# Reading a minibinder's interface with an ASCH domain protein

The target is a bacterial ASCH domain-containing protein. Its binding site combines an acidic helical surface, a loop offering aromatic rings and exposed backbone, and a patch of strands and loops.

Target sequence: MDRLPTKALSIRQPWAHLILHHGKDVENRSWSTRYRGPVLIHAAKGMTDDEWDDAMDLLDAISRQDRETVLRRRARVHNGMRRGGIVGVVDITDCVRDSGSPWFFGPIGFVLTNPRPLPFVPCRGQLGFFDVPGEVLDALQTGRAA

The 68-residue binder meets this site with two helices and a long tail.

Starting binder sequence: MTKAELMRQFLANSQIYVDQINAALDADGGDIDRALRYLRILAVRLRILARVIRNGDPDPGGPTREDL

Co-folded model of the target and the binder:
């Protein structure tokens, strides 16, 4: 198991959950980065009803459409979301201004691969990339080993 | 990037979905189910863009200060 990164990015729910569990392969930002490599995903605290509806409608449109599958998937997302802490790791492999991904809204997209959920560890987020405190990293390592 | 430039970029990118809809309709006998799938994806994407533009938030899914 590779060592966890110290670098994190705050992402609102349910988008963070969708990256880790439902194939969301782009994160949209108004700023670019040259960073490539693993980044911790910090799930931010806020989520509006409109965000929930948009994210679920897009997931449903991309995915299987039968009513039972839709309802089960929405329930799993709702019940599985955590907010206000680290929820996983993903690799940033590219930074683009154009993408065929249904998750790309622009103006800039970070291309994401290899999502890996982690046990939830509460911590504050920051705008942009930030380093998590050592005690957060320690808790993440302990949770993985357990 | 201005709101107008963002709209134009998004619309240009959305051509992918228009093309997929037409391809589905041009398939043998018309694949209406596939066309509707792409149409629904496009419709949701357009709704999201409109909200982002209206609210002045260029980062769908990105945090605000209140979220930190």

All structures and binding effects here are computed, and none has been tested experimentally. Each candidate is compared with the parent sequence, the best binder so far, and only improvements carry forward.

## The second helix and the acidic surface

The first candidate changes arginine 37 to methionine, valine 44 to arginine and arginine 51 to asparagine. What this does to predicted binding is reduce it sharply. In the parent sequence, Arg37 hydrogen-bonds to target Ile62's backbone, Val44 rests against target Asp57 and Leu58, and Arg51 forms salt bridges with target Asp50 and Asp54. The candidate cannot be placed reliably, so its contacts are unknown.

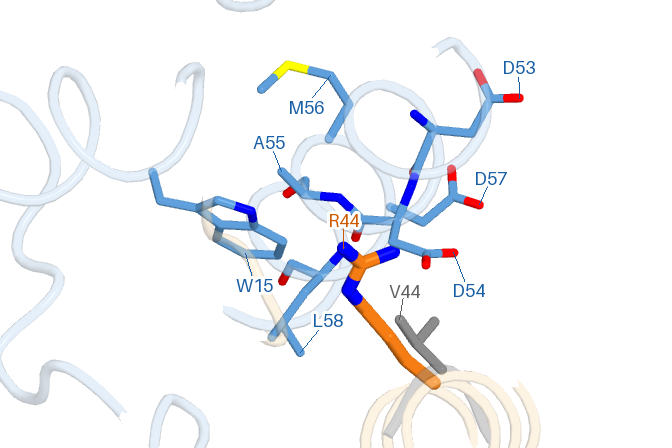
Valine 44 to arginine, overlaid on the parent's pose near target Asp57 and Leu58, with the old side chain gray, the new orange and the target blue. In every panel, a dashed line is a polar contact in that particular model; the text follows the consensus of the predictions, so the two can differ.

## The first helix and the tail's tip

Asparagine 13 to methionine with leucine 68 to asparagine leaves predicted binding roughly flat. Binder Met13 still touches target Phe104 but loses hydrogen bonds to target Asp98 and Ser99. Binder Asn68 packs less widely but bonds to target Gln126's backbone, perhaps compensating.

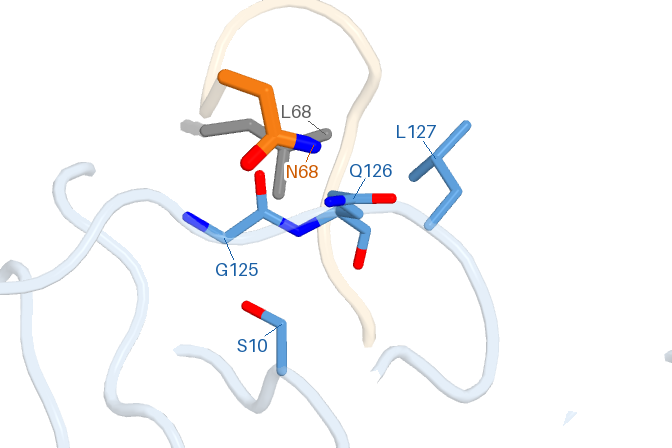
Leucine 68 to asparagine beside target Gly125, Gln126 and Leu127.

With threonine 64 to serine and leucine 68 to phenylalanine, the binder's modeled hold stays about the same. Binder Thr64 has little contact to lose, and Phe68 keeps leucine's partners while adding target Ser10. The tip appears tolerant of different side chains.

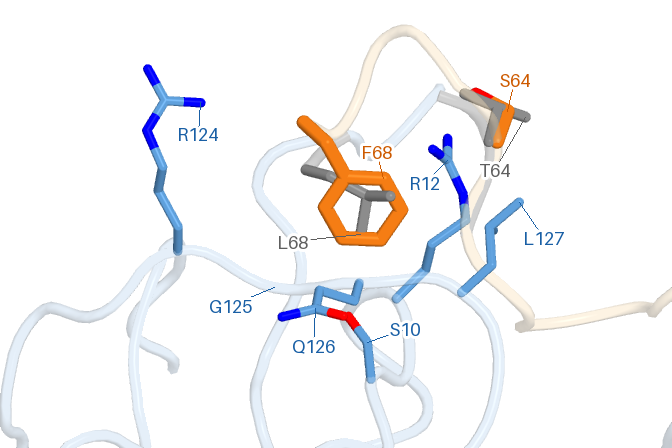
Leucine 68 to phenylalanine and threonine 64 to serine near target Ser10 and Leu127.

## The aromatic loop and the middle of the tail

Following isoleucine 41 to tyrosine and arginine 45 to lysine, the complex is predicted to be about equally stable. Binder Tyr41 additionally reaches target Leu58 and Pro102, while Lys45 keeps the hydrogen bond to target Phe104's backbone and loses the one to Pro102. Gains and losses may cancel.

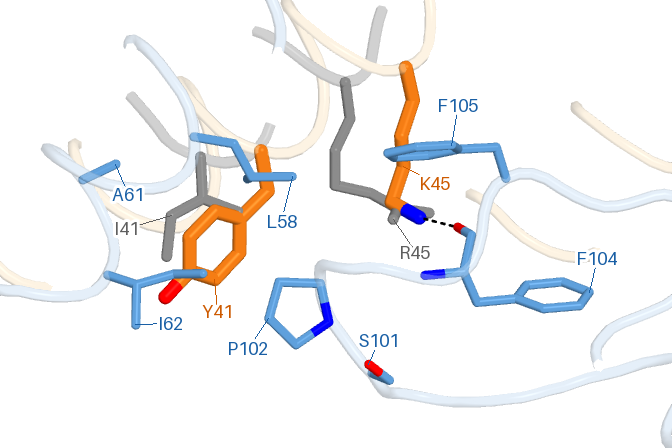
Arginine 45 to lysine and isoleucine 41 to tyrosine near target Leu58, Pro102 and Phe104.

Next come leucine 6 to arginine, arginine 51 to lysine and proline 63 to serine. The predicted consequence is stronger binding, and all three enter the parent sequence. Binder Arg6 still lies against target Pro107 and adds a hydrogen bond to target Gly106's backbone, which leucine's side chain cannot make. That plausibly helps, since binder Lys51 loses target Asp50 and Ser63 only grazes the target, but no edit is isolated.

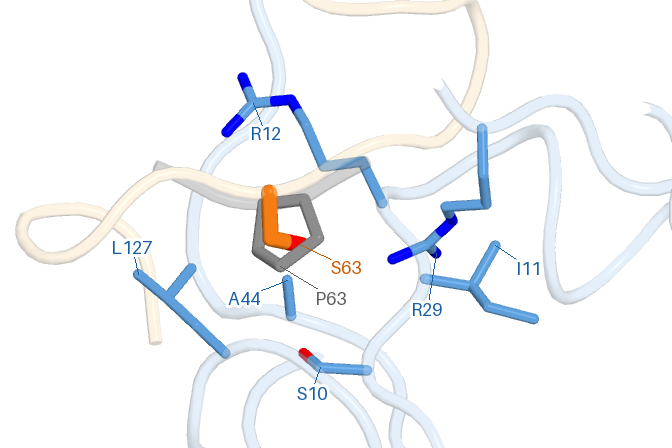
Proline 63 to serine near target Ser10, Ile11 and Arg12.

For arginine 6 to alanine with serine 63 to aspartate, the computed verdict is destabilizing. Binder Ala6 loses target Gly106 and Pro107, while binder Asp63 remains marginal to the interface. The shorter reach of alanine is the likelier cause.

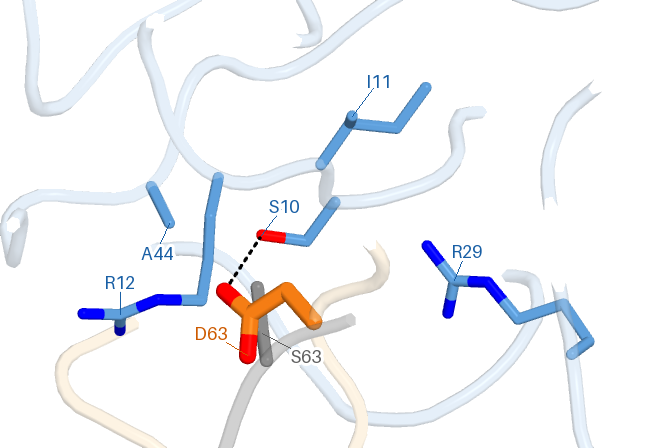
Serine 63 to aspartate near target Ser10 and Arg29.

Changing arginine 6 to leucine and arginine 45 to methionine greatly reduces predicted binding. Binder Leu6 still contacts target Pro107, and Met45 still contacts target Phe105, but both lose their hydrogen bonds to the loop's backbone. Hydrophobic contact alone seems insufficient where exposed carbonyls invite donors.

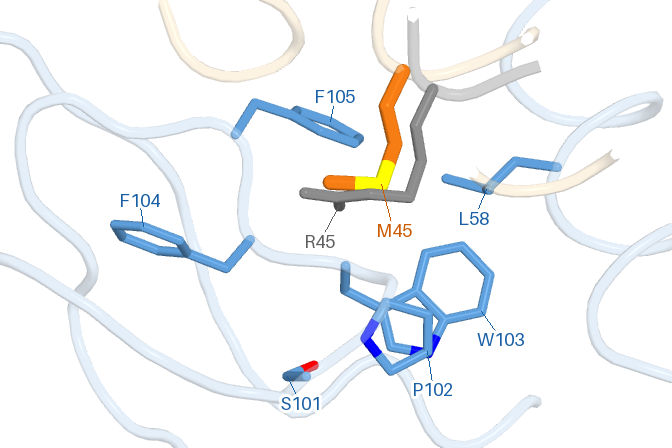
Arginine 45 to methionine beside target Pro102, Phe104 and Phe105.

Isoleucine 16 to glutamine with glycine 62 to glutamate sends predicted binding up, and both edits are kept. Binder Gln16 settles against target Gly100, which isoleucine only brushes. Binder Glu62 lies along target Arg29 and hydrogen-bonds to target Ser30. A carboxylate plausibly suits this basic, polar patch, though either edit could be responsible.

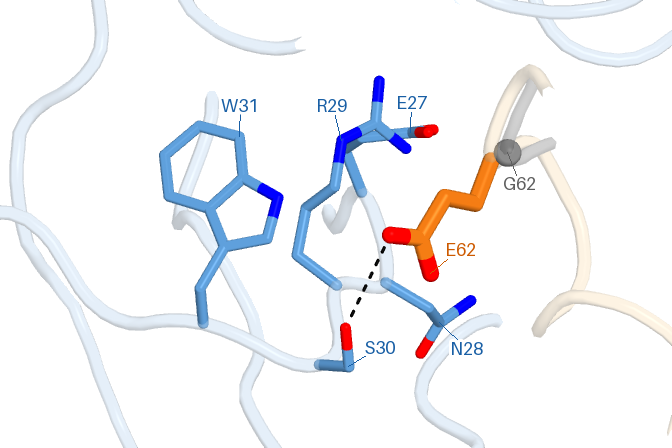
Glycine 62 to glutamate beside target Arg29 and Ser30.

With arginine 45 to serine and glutamate 62 to leucine, the binder's hold is expected to loosen greatly. Binder Ser45 lacks arginine's bonds to target Pro102 and Phe104, and Leu62 leaves target Arg29 and Ser30 for Leu127. Losing two polar anchors together may explain the size of the drop.

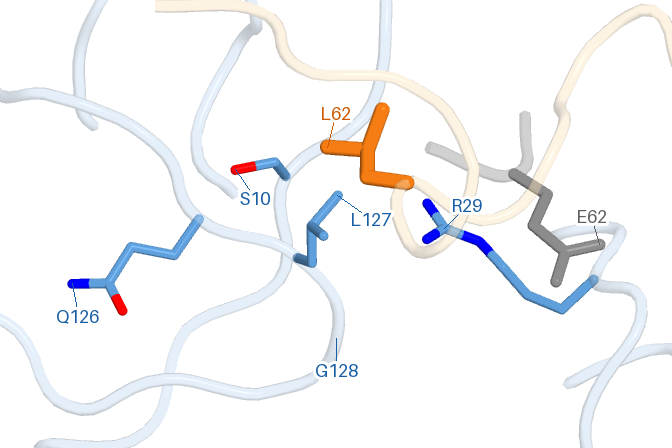
Glutamate 62 to leucine near target Arg29 and Leu127, with the old binder overlaid on the new pose.

## The start of the tail and the helical face

Following lysine 51 to arginine and aspartate 59 to proline, the modeled complex is more stable, giving a new parent sequence. Binder Arg51 again bridges target Asp50 as well as Asp54. Binder Pro59 sits against target Asn28, Arg29 and Ser30, which the parent's aspartate merely skims. Proline may also stiffen the tail, but the two contributions cannot be separated.

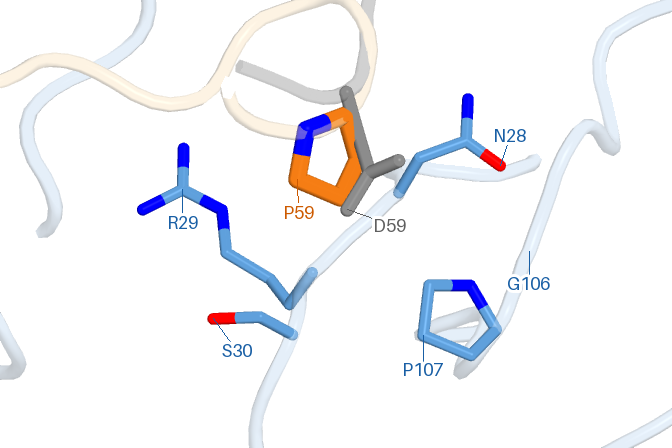
Aspartate 59 to proline beside target Asn28, Arg29 and Ser30.

Another candidate combines phenylalanine 10 to leucine, isoleucine 48 to methionine and proline 59 to glutamine. The predicted consequence is weaker binding. All three positions keep their partners, so their contacts explain little. Elsewhere, binder Arg6, Gln9 and Asn13 lose hydrogen bonds as others form, suggesting a less favorable seating of the first helix.

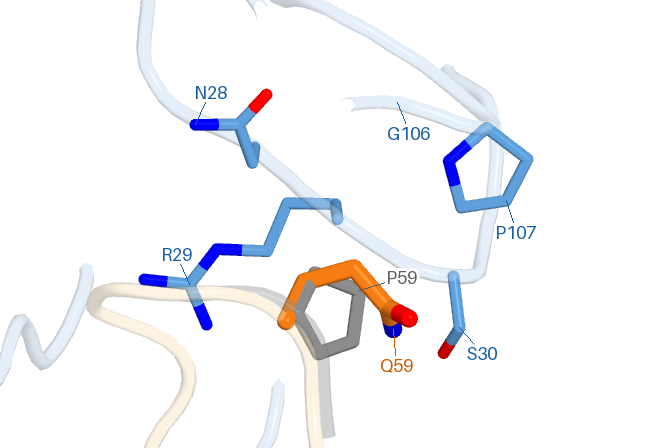
Proline 59 to glutamine near target Asn28, Ser30 and Pro107.

For tyrosine 17 to phenylalanine, arginine 45 to valine and leucine 68 to isoleucine, the modeled verdict is destabilizing. Binder Phe17 meets target Pro102, and binder Ile68 keeps the tip's contacts. Binder Val45 touches target Leu58 and Phe105 but cannot replace arginine's bonds to the target backbone, which is probably the main cost.

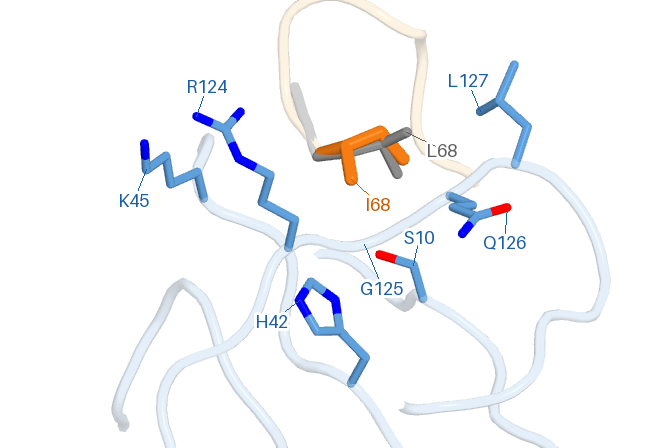
Leucine 68 to isoleucine beside target Gly125, Gln126 and Leu127.

## The helix ends and the tail's backbone

Changing arginine 37 to glutamine and arginine 65 to glutamate does essentially nothing to predicted binding. Binder Gln37 adds hydrogen bonds to target Ala61, Ile62 and Arg64, while Glu65 largely gives up target Leu127. Extra hydrogen bonds need not yield a net gain, partly because polar groups must shed water to form them.

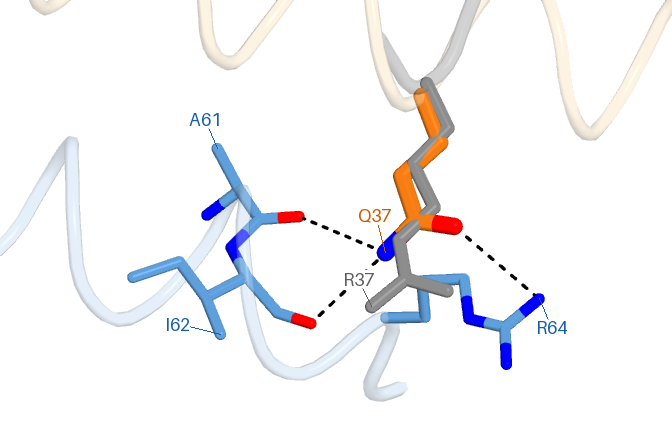
Arginine 37 to glutamine beside target Ala61, Ile62 and Arg64.

Arginine 6 to alanine with glycine 61 to tyrosine sends predicted binding far down. Binder Ala6 again loses the aromatic loop. Binder Gly61 bonds through its backbone to target Arg12 and Arg29, whereas Tyr61 instead meets target Trp15, Glu51 and Asp54. Glycine may allow a backbone path that tyrosine cannot follow, though both edits could contribute.

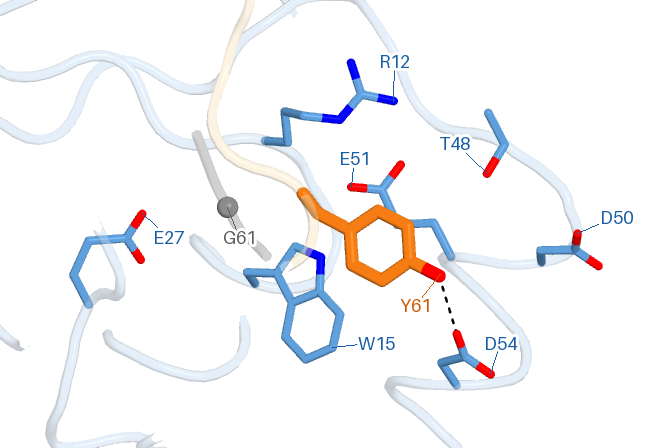
Glycine 61 to tyrosine among target Arg12, Trp15, Glu51 and Asp54.

## The second helix and the tail's polar patch

With valine 52 to asparagine, proline 59 to aspartate and glutamate 62 to glycine, the modeled hold loosens. Neither residue at binder position 52 makes steady target contact. Binder Asp59 hydrogen-bonds to target Ser30, but apparently cannot offset losing proline's rigidity and Glu62's contacts with target Arg29 and Ser30.

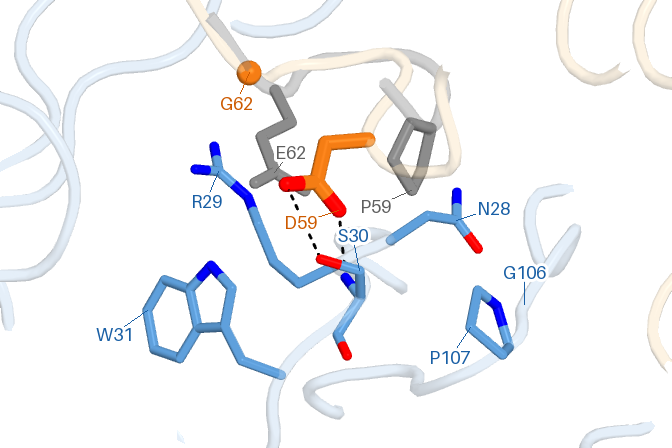
Proline 59 to aspartate and glutamate 62 to glycine near target Arg29 and Ser30.

Following leucine 49 to tyrosine and proline 59 to aspartate, the complex is predicted to be less stable. Binder position 49 only grazes target Phe105 either way, while Asp59 loses proline's close fit against target Asn28, Arg29 and Ser30. Binder Arg6 also loses contacts, so the cost may extend beyond the tail.

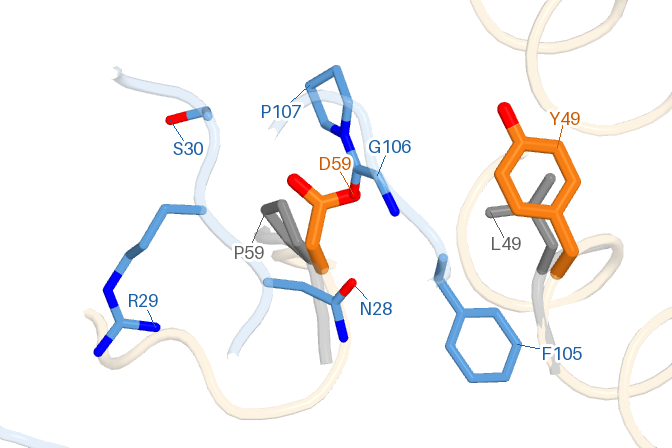
Proline 59 to aspartate and leucine 49 to tyrosine near target Asn28, Ser30 and Phe105.

The predicted consequence of arginine 40 to aspartate, proline 60 to phenylalanine and glutamate 62 to glycine is weaker binding. Binder Asp40 loses arginine's contact with target Asp60, possibly through charge repulsion. Binder Phe60 keeps target Trp15 and Phe105, but Gly62 forfeits the bonds to target Ser30. Any of the three may contribute.

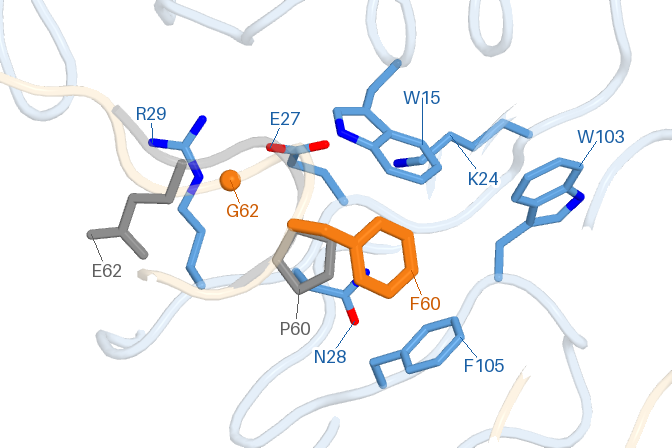
Glutamate 62 to glycine and proline 60 to phenylalanine near target Trp15, Arg29 and Phe105.

## The whole interface

The best design is the candidate that introduces Pro59 and restores Arg51. Predicted to bind far better than the start, it differs by Arg6, Gln16, Pro59, Glu62 and Ser63.

Final binder sequence: MTKAERMRQFLANSQQYVDQINAALDADGGDIDRALRYLRILAVRLRILARVIRNGDPPPGESTREDL

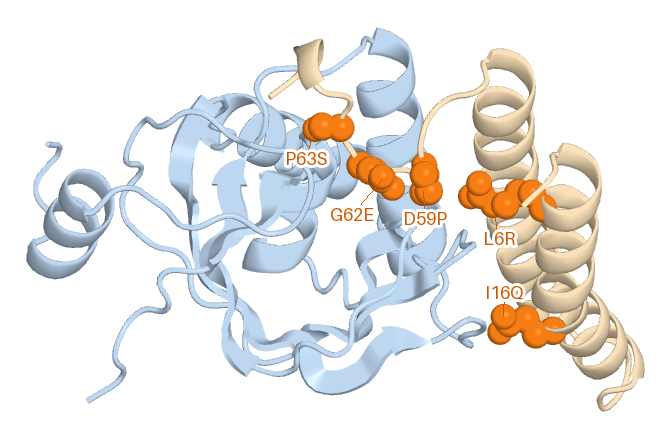
The final complex, with the target pale blue, the binder pale orange and side chains that differ from the start as orange spheres.

Because every candidate bundles edits, preferences at single positions are inferences. Against the target's aromatic loop, the predictions favor long hydrogen-bond donors at binder positions 6 and 45: arginine at both, with Lys45 tolerated alongside Tyr41. Binder Phe10 and Ile48 cover target Phe105, and polar Gln16 fits by target Gly100. Against the acidic helix, they favor positive charge at binder Arg47 and Arg51.

In the binder's tail, they favor rigid Pro59, small Gly61 and hydrogen-bonding Glu62, while position 68 is permissive. They disfavor short or purely hydrophobic side chains at binder positions 6 and 45, bulk at 61, and giving up Pro59 or Glu62.